# Reading a nanobody interface with PaREP2b, swap by swap

The starting design is a nanobody (VHH) set against a largely helical patch of PaREP2b, a protein from Thermoproteaceae.

Target sequence: MRPPVKAVWTSRRKTPDGYYVVVLGLYAKEALGVEAKPAGRFYIYKTKSWQEVLRLINKARELGLDVRT

Starting nanobody: QVQLQESGGGLVQPGGSLRLSCSASGSISNIHLWGWYRQALGKQRELVANITSSGLAKYIDSVKGRFTISRDNAKNMVYLQMNSLKPEDTAVYFCNAQVLRGRGPVDTPDYWGQGTQVTVSS

Predicted complex (target, then binder):
């Protein structure tokens, strides 16, 4: 499965070390202004705060990005 | 403080073209996202197009192929070239700028222009 470049993918699951993960296409990473690490053709943003993930999701929806949770 | 000023609106016949411009002034150093939005009478404001600092653009389906967003980073300007205009494009068009100000991505402030009227009449 290949997320589109405008994709924002996340879930409520944490990594074993306590991070929420947000997977971003290139457009989404740039439009949201996040500092994210490349992972193949996508970008990974991590945070320990679910509140930050929710804020990112809300902003992404305002920008018309393709949000999948 | 950042101030945005739109220009280039007006009255045009269907099928015509207009080019909107928006300039940013004030204490602005770092616009990571420009956008054009529009609001028709009695409707909610809607996104038309966004463009990132590296020039990646996104458009709503109803304007794809007809509108082109572009930016000039050196001049802090954004443009919207509107071709093949239709009466349904009639609206007040607003520019929007998002400036990185804090460390977190969700803390970026939005700035809005006052709007410029575009009227496409038969």
């Amino acid at each position: 499965m290949r997320p589109p470049v405008k994709a924002v993918w996340t879930s409520r699951r944490k990594t074993p070390d306590g991070y929420y993960v947000v997977v971003l296409g290139l457009y989404a990473k740039e439009a949201l202004g996040v500092e994210a690490k490349p992972a193949g053709r996508f970008y990974i943003y991590k945070t320990k705060s679910w509140q930050e993930v929710l804020r990112l999701i809300n902003k992404a929806r305002e920008l018309g990005l393709d949000v999948r949770t | 403080q950042v101030q945005l000023q739109e220009s280039g609106g007006g009255l045009v016949q269907p099928g015509g073209s207009l080019r909107l411009s928006c300039s940013a002034s004030g204490s602005i150093s770092n616009i990571h996202l420009w956008g054009w939005y529009r609001q028709a009478l009695g409707k909610q404001r809607e996104l038309v197009a966004n463009i990132t600092s590296s020039g990646l653009a996104k458009y709503i389906d109803s304007v794809k192929g007809r509108f082109t967003i572009s930016r000039d980073n050196a001049k802090n300007m954004v443009y919207l070239q509107m071709n093949s205009l239709k009466p349904e494009d009639t609206a007040v068009y607003f520019c929007n700028a998002q400036v990185l100000r804090g460390r977190g991505p969700v803390d970026t402030p939005d700035y809005w222009g006052q709007g410029t009227q575009v009227t496409v009449s038969s």

Numbering runs sequentially along each chain and follows no antibody scheme. All structures and binding outcomes here are computed, not measured.

The binder's CDR1 rests on target Ala31, Gly33 and Leu63. CDR2 lies along the helix carrying target Tyr27 and Glu30 and reaches target Lys6, while CDR3 forms salt bridges with target Arg55 and Lys59. This design is our first running best.

## 1. Binder positions 50, 107 and 110

This mutant has lysine in place of Asn50, a CDR2 residue grazing target Tyr27 and Leu63. In CDR3, it has glutamine in place of Asp107 and phenylalanine in place of Asp110, the partners of target Arg55 and Lys59 respectively.

If we introduce these swaps, what we see is looser predicted binding. No reliable pose emerges. Trading two salt bridges for added positive charge may suit this basic surface poorly, but the swaps cannot be judged separately. We keep none.

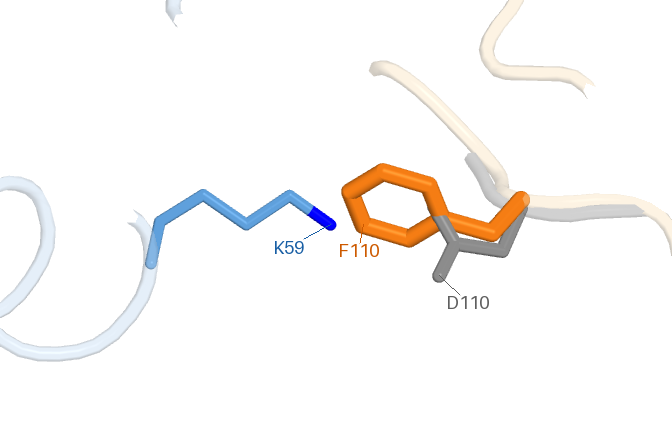
Phenylalanine in place of Asp110 near target Lys59, overlaid on the earlier pose, with the old side chain gray, the new one orange and target residues blue. Dashes in these pictures mark polar contacts in a single prediction; the discussion ignores those that don't recur across predictions.

## 2. Binder positions 33, 54 and 105

Isoleucine goes in place of CDR1's Leu33, which sits against target Ala31 and Leu63. Threonine replaces CDR2's Ser54, hydrogen-bonded to target Glu30, and leucine replaces CDR3's Pro105, which rests on target Val34.

Once these are in the sequence, predicted affinity is lower, and the placement becomes uncertain. Isoleucine and threonine branch close to the backbone and might crowd snug sites, though any of the three could be responsible. The running best stays.

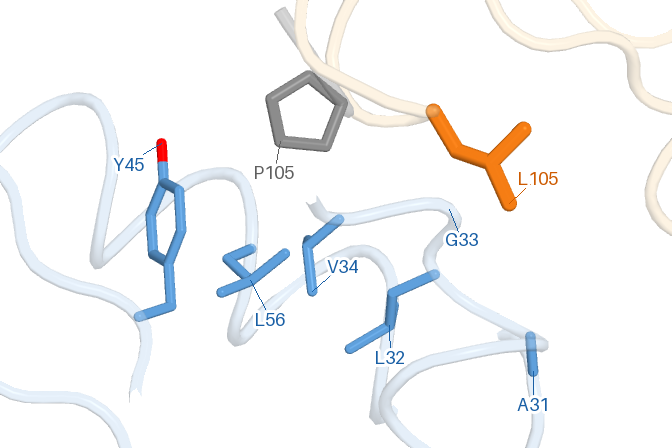
Leucine in place of Pro105, overlaid on the earlier pose near target Val34, Tyr45 and Leu56.

## 3. Binder positions 32 and 110

Phenylalanine goes in place of CDR1's His32, which hydrogen-bonds to the backbone of target Ala31 and touches Gly33. Glutamine replaces Asp110, the partner of target Lys59.

From what the model says, the pair likely enhances binding. Phe32 lies across target Ala31, Leu32 and Gly33. Gln110 only brushes target Lys59 and Glu62, but binder Thr108 gains a hydrogen bond to that lysine. Broader nonpolar packing and the new bond may together outweigh the lost polar contacts. Both swaps enter the running best.

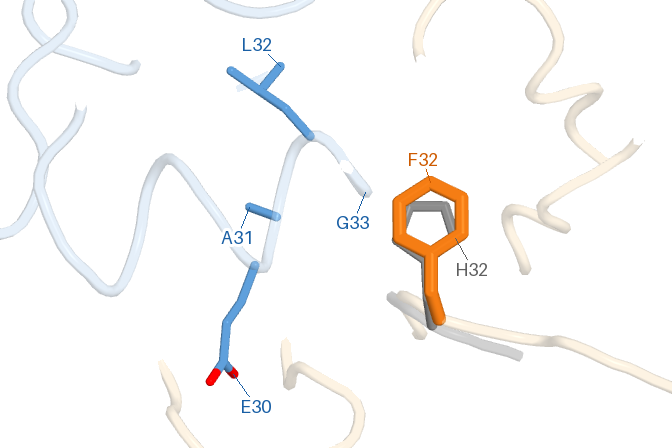
Phenylalanine in place of His32, beside target Ala31, Leu32 and Gly33.

## 4. Binder position 98

Here leucine stands in place of Gln98, a CDR3 residue that hydrogen-bonds to target Lys59.

In a word, the prediction is worse. Leu98 makes only glancing contact with target Ala31 and Lys59, and binder Thr108 also loses its bond to the lysine. Leucine cannot accept a hydrogen bond, so the charged group probably lacks a partner. We keep Gln98.

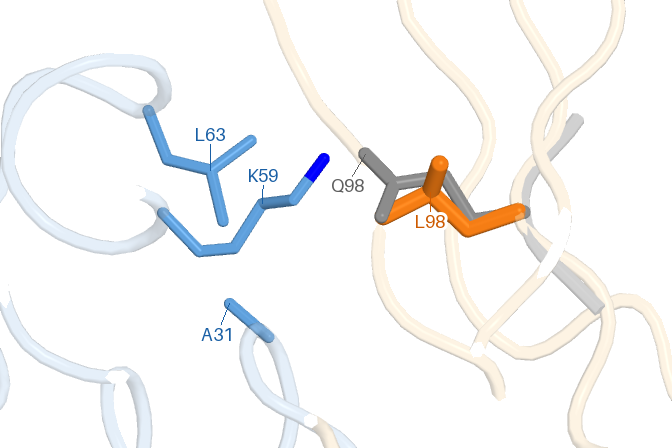
Leucine in place of Gln98, near target Ala31, Lys59 and Leu63.

## 5. Binder position 108

Serine goes in place of CDR3's Thr108, which bonds to target Lys59 through both backbone and side chain.

The predicted summary for this swap is a neutral change. Ser108 hardly reaches the lysine, so those bonds seem dispensable. That suggests Gln98's own bond is the more important loss in the previous mutant. Thr108 stays.

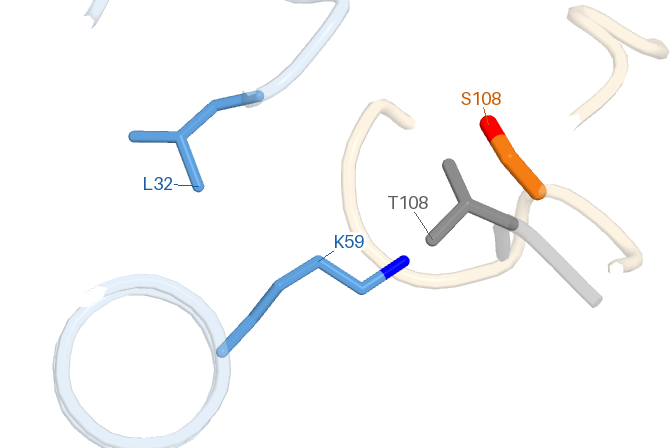
Serine in place of Thr108, near target Leu32 and Lys59.

## 6. Binder positions 57, 58 and 102

In CDR2, serine goes in place of Ala57, which skims target Tyr27, and glycine in place of Lys58, which lies against target Lys6 and Tyr27. Serine also replaces CDR3's Gly102, which has no lasting contact.

With these introduced, we see much looser predicted binding and no dependable pose. Glycine leaves no side chain to cover the tyrosine, one plausible cause among three. We discard the mutant.

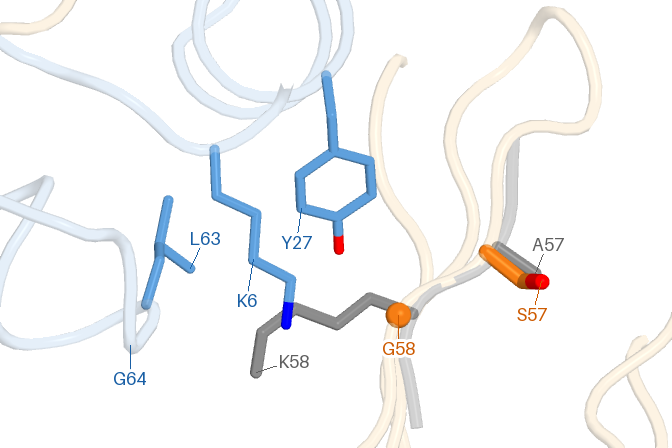
Glycine in place of Lys58 and serine in place of Ala57, near target Lys6 and Tyr27.

## 7. Binder positions 56 and 58

Aspartate goes in place of CDR2's Leu56, which nestles against target Leu26 and Tyr27. Tryptophan replaces Lys58, the neighbour of target Lys6 and Tyr27.

Once both are in, expected affinity is far lower, and the model cannot place the binder confidently. Aspartate puts charge on a nonpolar patch near target Glu30, and tryptophan may be too bulky. Neither is kept.

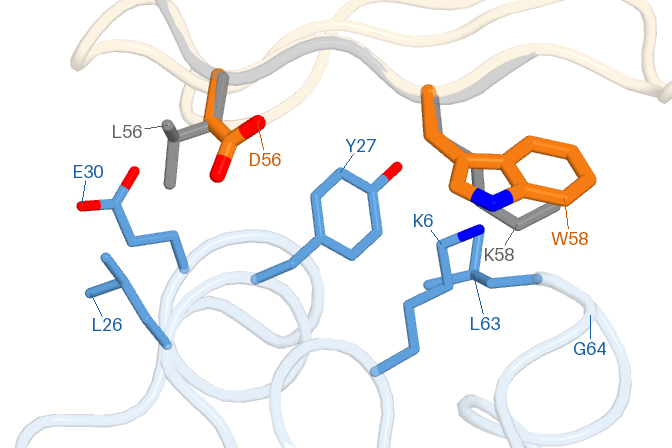
Tryptophan in place of Lys58 and aspartate in place of Leu56, overlaid on the earlier pose near target Lys6, Leu26 and Tyr27.

## 8. Binder positions 32 and 54

Isoleucine goes in place of Phe32, which covers target Ala31 through Gly33, and asparagine in place of Ser54, which bonds to target Glu30.

According to the model, these likely diminish binding greatly. With no trustworthy pose, we can only suspect that the flat ring, the small hydroxyl or both fit better than their replacements. The running best is unchanged.

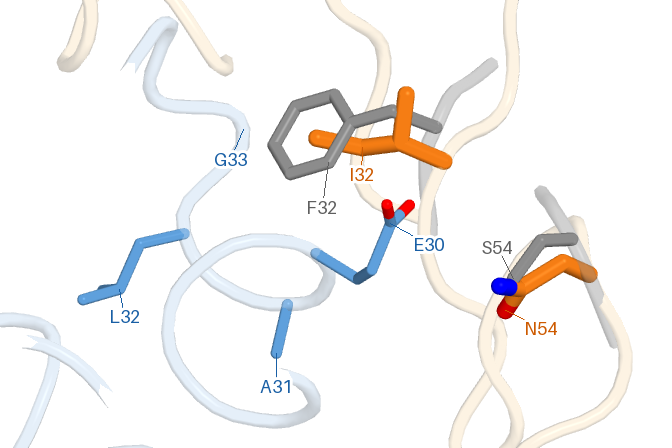
Isoleucine in place of Phe32 and asparagine in place of Ser54, near target Glu30 through Gly33.

## 9. Binder position 58

The only swap is aspartate in place of Lys58, which touches target Lys6 and Tyr27.

Summed up in a word, the prediction is better. Asp58 retains both contacts and forms a salt bridge with target Lys6, while framework Leu47 of the binder settles against target Leu63. Turning a like-charge pair into an attractive one is the likely reason. This becomes the running best.

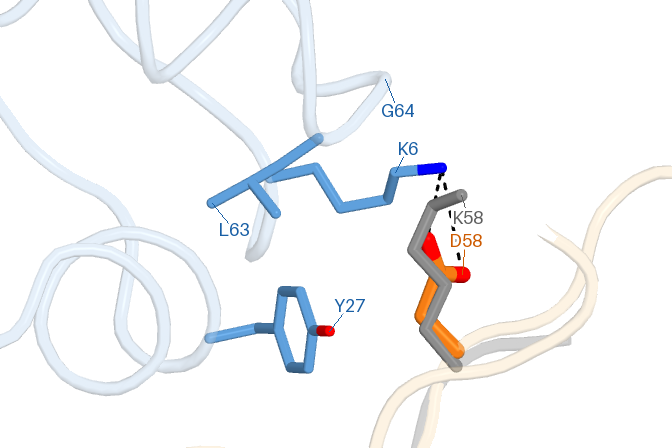
Aspartate in place of Lys58, beside target Lys6 and Tyr27.

## 10. Binder positions 52 and 106

Leucine goes in place of CDR2's Thr52, which contacts target Tyr27, Glu30 and Ala31 and hydrogen-bonds to the glutamate. Glutamine replaces CDR3's Val106, which leans on target Arg55.

The forecast for this pair is a large setback, with no convincing pose. Leucine removes a hydroxyl and adds bulk in the middle of the interface, although the glutamine may contribute too. We keep neither.

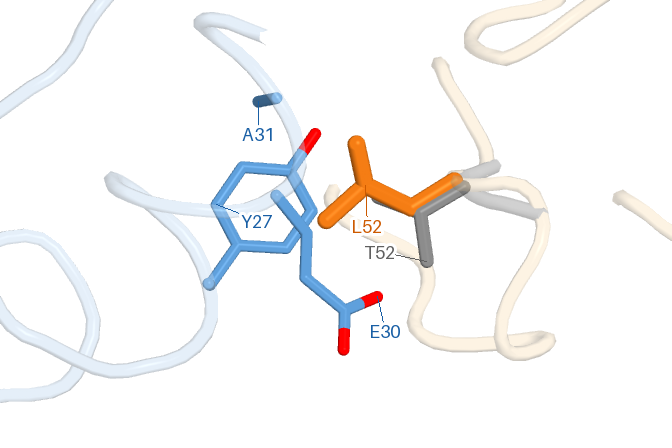
Leucine in place of Thr52, overlaid on the earlier pose near target Tyr27, Glu30 and Ala31.

## 11. Binder positions 58 and 100

Threonine goes in place of Asp58, the salt-bridge partner of target Lys6. Aspartate replaces CDR3's Leu100, which grazes target Gly33.

If we introduce them, the model shows much looser binding and no settled pose. Threonine cannot form the salt bridge, and aspartate may sit badly near backbone carbonyl oxygens. The running best stands.

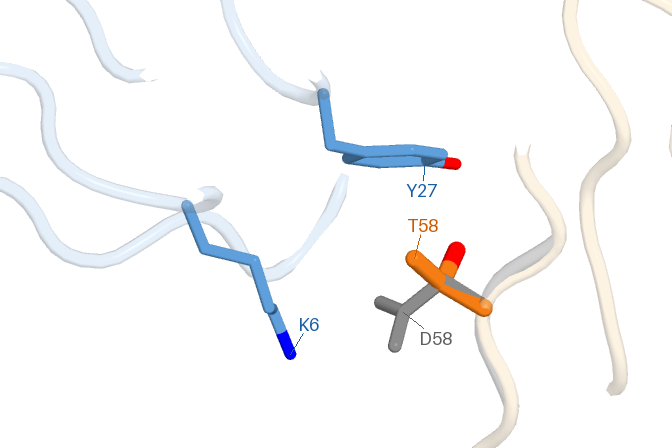
Threonine in place of Asp58, overlaid on the earlier pose near target Lys6 and Tyr27.

## 12. Binder positions 58 and 106

Lysine returns in place of Asp58, opposite target Lys6, and glycine goes in place of Val106, which rests on target Arg55.

With both in the sequence, computed affinity is far lower. Lys58 still touches target Lys6 and Tyr27, but without a salt bridge. Gly106 scarcely meets target Glu52 and Arg55, and binder Pro105 leaves target Val34. Charge repulsion and a slacker CDR3 may both contribute, and we drop the mutant.

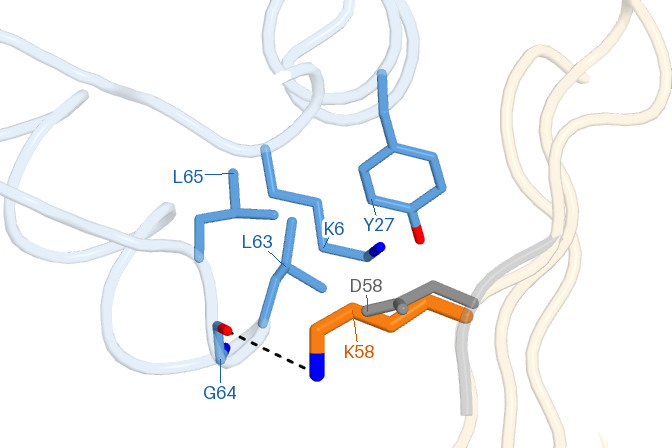
Lysine in place of Asp58, beside target Lys6 and Tyr27.

## 13. Binder position 58

Now arginine alone goes in place of Asp58, which pairs with target Lys6 and touches Tyr27.

The model says this likely diminishes binding sharply. Arg58 stays on the tyrosine but loses the lysine, and binder Leu47 parts from target Leu63. A new hydrogen bond from binder Asn50 to target Tyr27 does not compensate. This single swap supports a preference for negative charge here, so Asp58 remains.

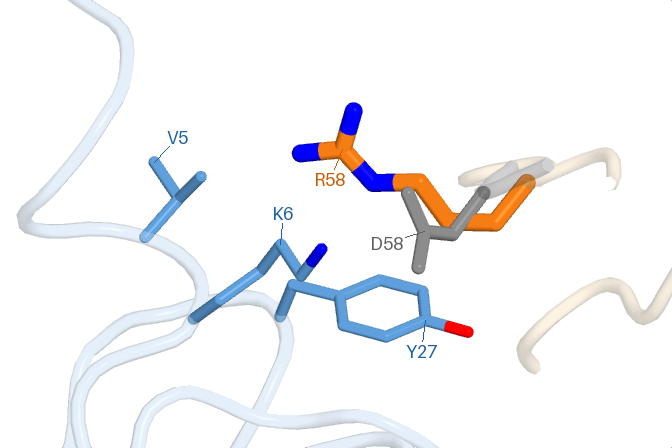
Arginine in place of Asp58, near target Val5, Lys6 and Tyr27.

## 14. Binder positions 56, 104 and 105

Valine goes in place of Leu56, which contacts target Leu26 and Tyr27. In CDR3, leucines replace Gly104, which has no steady contact, and Pro105, which touches target Val34 and Leu56.

In brief, the prediction is much worse, and the pose is unreliable. Valine may fall short of its patch, or losing glycine and proline together may reshape the loop. Nothing carries forward.

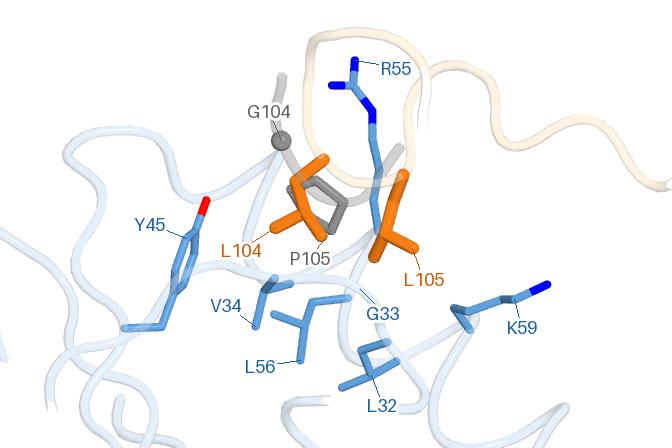
Leucines in place of Gly104 and Pro105, near target Val34, Arg55 and Leu56.

## 15. Binder positions 34, 58 and 106

Methionine goes in place of CDR1's Trp34, which makes no stable target contact. Lysine again replaces Asp58, opposite target Lys6, and glycine replaces Val106, beside target Arg55.

The computed summary is a setback. Met34 stays off the target, the salt bridge disappears, and Gly106 only skims target Arg55 and Leu56. Binder Pro105 gains target Glu52, while binder Leu47 loses target Leu63. The contacts do not explain why the drop is milder than in mutant 12. The running best holds.

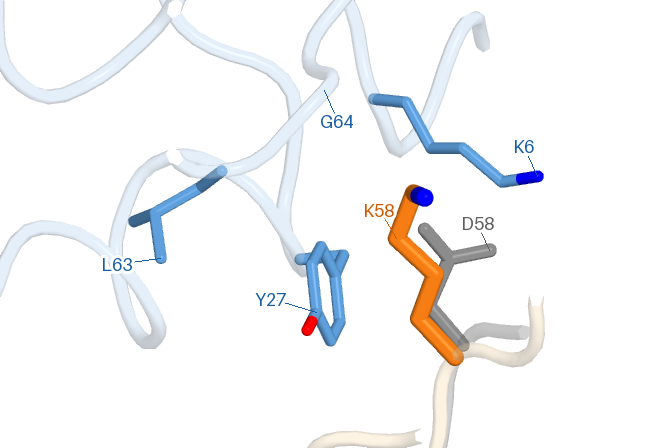
Lysine in place of Asp58, near target Lys6, Tyr27 and Leu63.

## 16. Binder positions 57, 100 and 105

Threonine goes in place of Ala57 and lysine in place of Leu100, residues that lightly touch target Tyr27 and Gly33 respectively. Leucine replaces Pro105, which rests on target Val34 and Leu56.

If we introduce all three, we see tighter predicted binding. Lys100 hydrogen-bonds to the backbone of target Gly33, and binder Leu56 extends its packing to target Glu30. Thr57 still just skims the tyrosine, and Leu105 has no steady contact. The new bond may help, but no swap is isolated. Leu105 is tolerated here, so it need not be the culprit in mutants 2 and 14. All three join the running best.

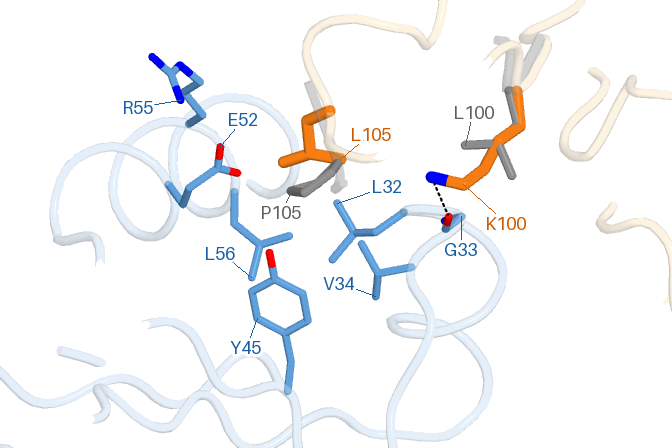
Leucine in place of Pro105 and lysine in place of Leu100, near target Gly33, Val34 and Leu56.

## 17. Binder positions 105 and 106

Proline returns in place of Leu105, and leucine goes in place of Val106. Neither outgoing residue now holds a steady contact.

Once these are in, predicted affinity is about unchanged. Pro105 meets target Tyr45, and Leu106 lies against target Glu52 and Arg55. Extra contact at this loop tip apparently adds little, so the running best stays.

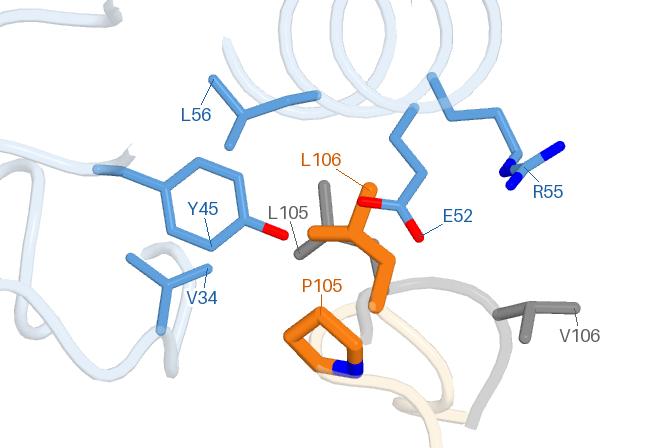
Proline in place of Leu105 and leucine in place of Val106, with the old binder overlaid on the new pose, near target Tyr45, Glu52 and Arg55.

## What the target wants

The overall best is mutant 16, with a confidently modelled interface and far better predicted binding than the start. It carries Phe32, Thr57, Asp58, Lys100, Leu105 and Gln110.

Final nanobody: QVQLQESGGGLVQPGGSLRLSCSASGSISNIFLWGWYRQALGKQRELVANITSSGLTDYIDSVKGRFTISRDNAKNMVYLQMNSLKPEDTAVYFCNAQVKRGRGLVDTPQYWGQGTQVTVSS

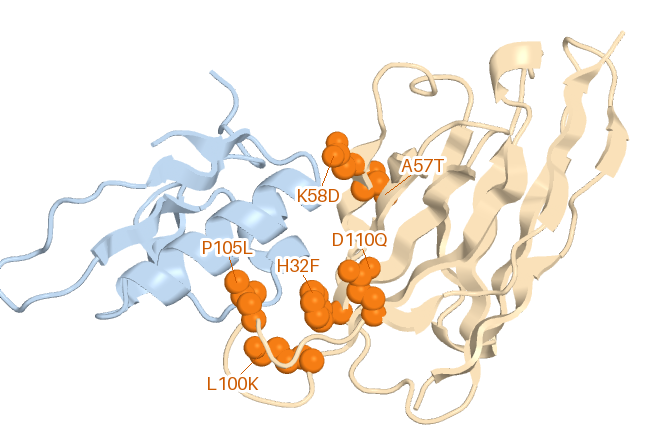
The final complex, with the target pale blue, the binder pale orange and side chains that differ from the start as orange spheres.

The predictions most clearly favor aspartate at binder position 58, facing target Lys6, and a hydrogen-bond acceptor such as Gln98 for target Lys59. The best design also keeps the small hydroxyls of Thr52 and Ser54 on target Glu30 and offers the donor Lys100 to the backbone of target Gly33. Its nonpolar side chains do the packing: Phe32 over target Ala31 through Gly33, Leu33 and Leu47 against target Leu63, and Leu56 on target Leu26 and Tyr27. These further preferences rest on contacts and combined swaps, so they are less certain.

The predictions argue against positive charge at binder position 58 and a nonpolar residue at 98. More tentatively, they disfavor added bulk at 52 and 54 and negative charge at 56 or 100. Binder positions 105, 106 and 108 look more forgiving, as their contacts can come or go with little predicted effect.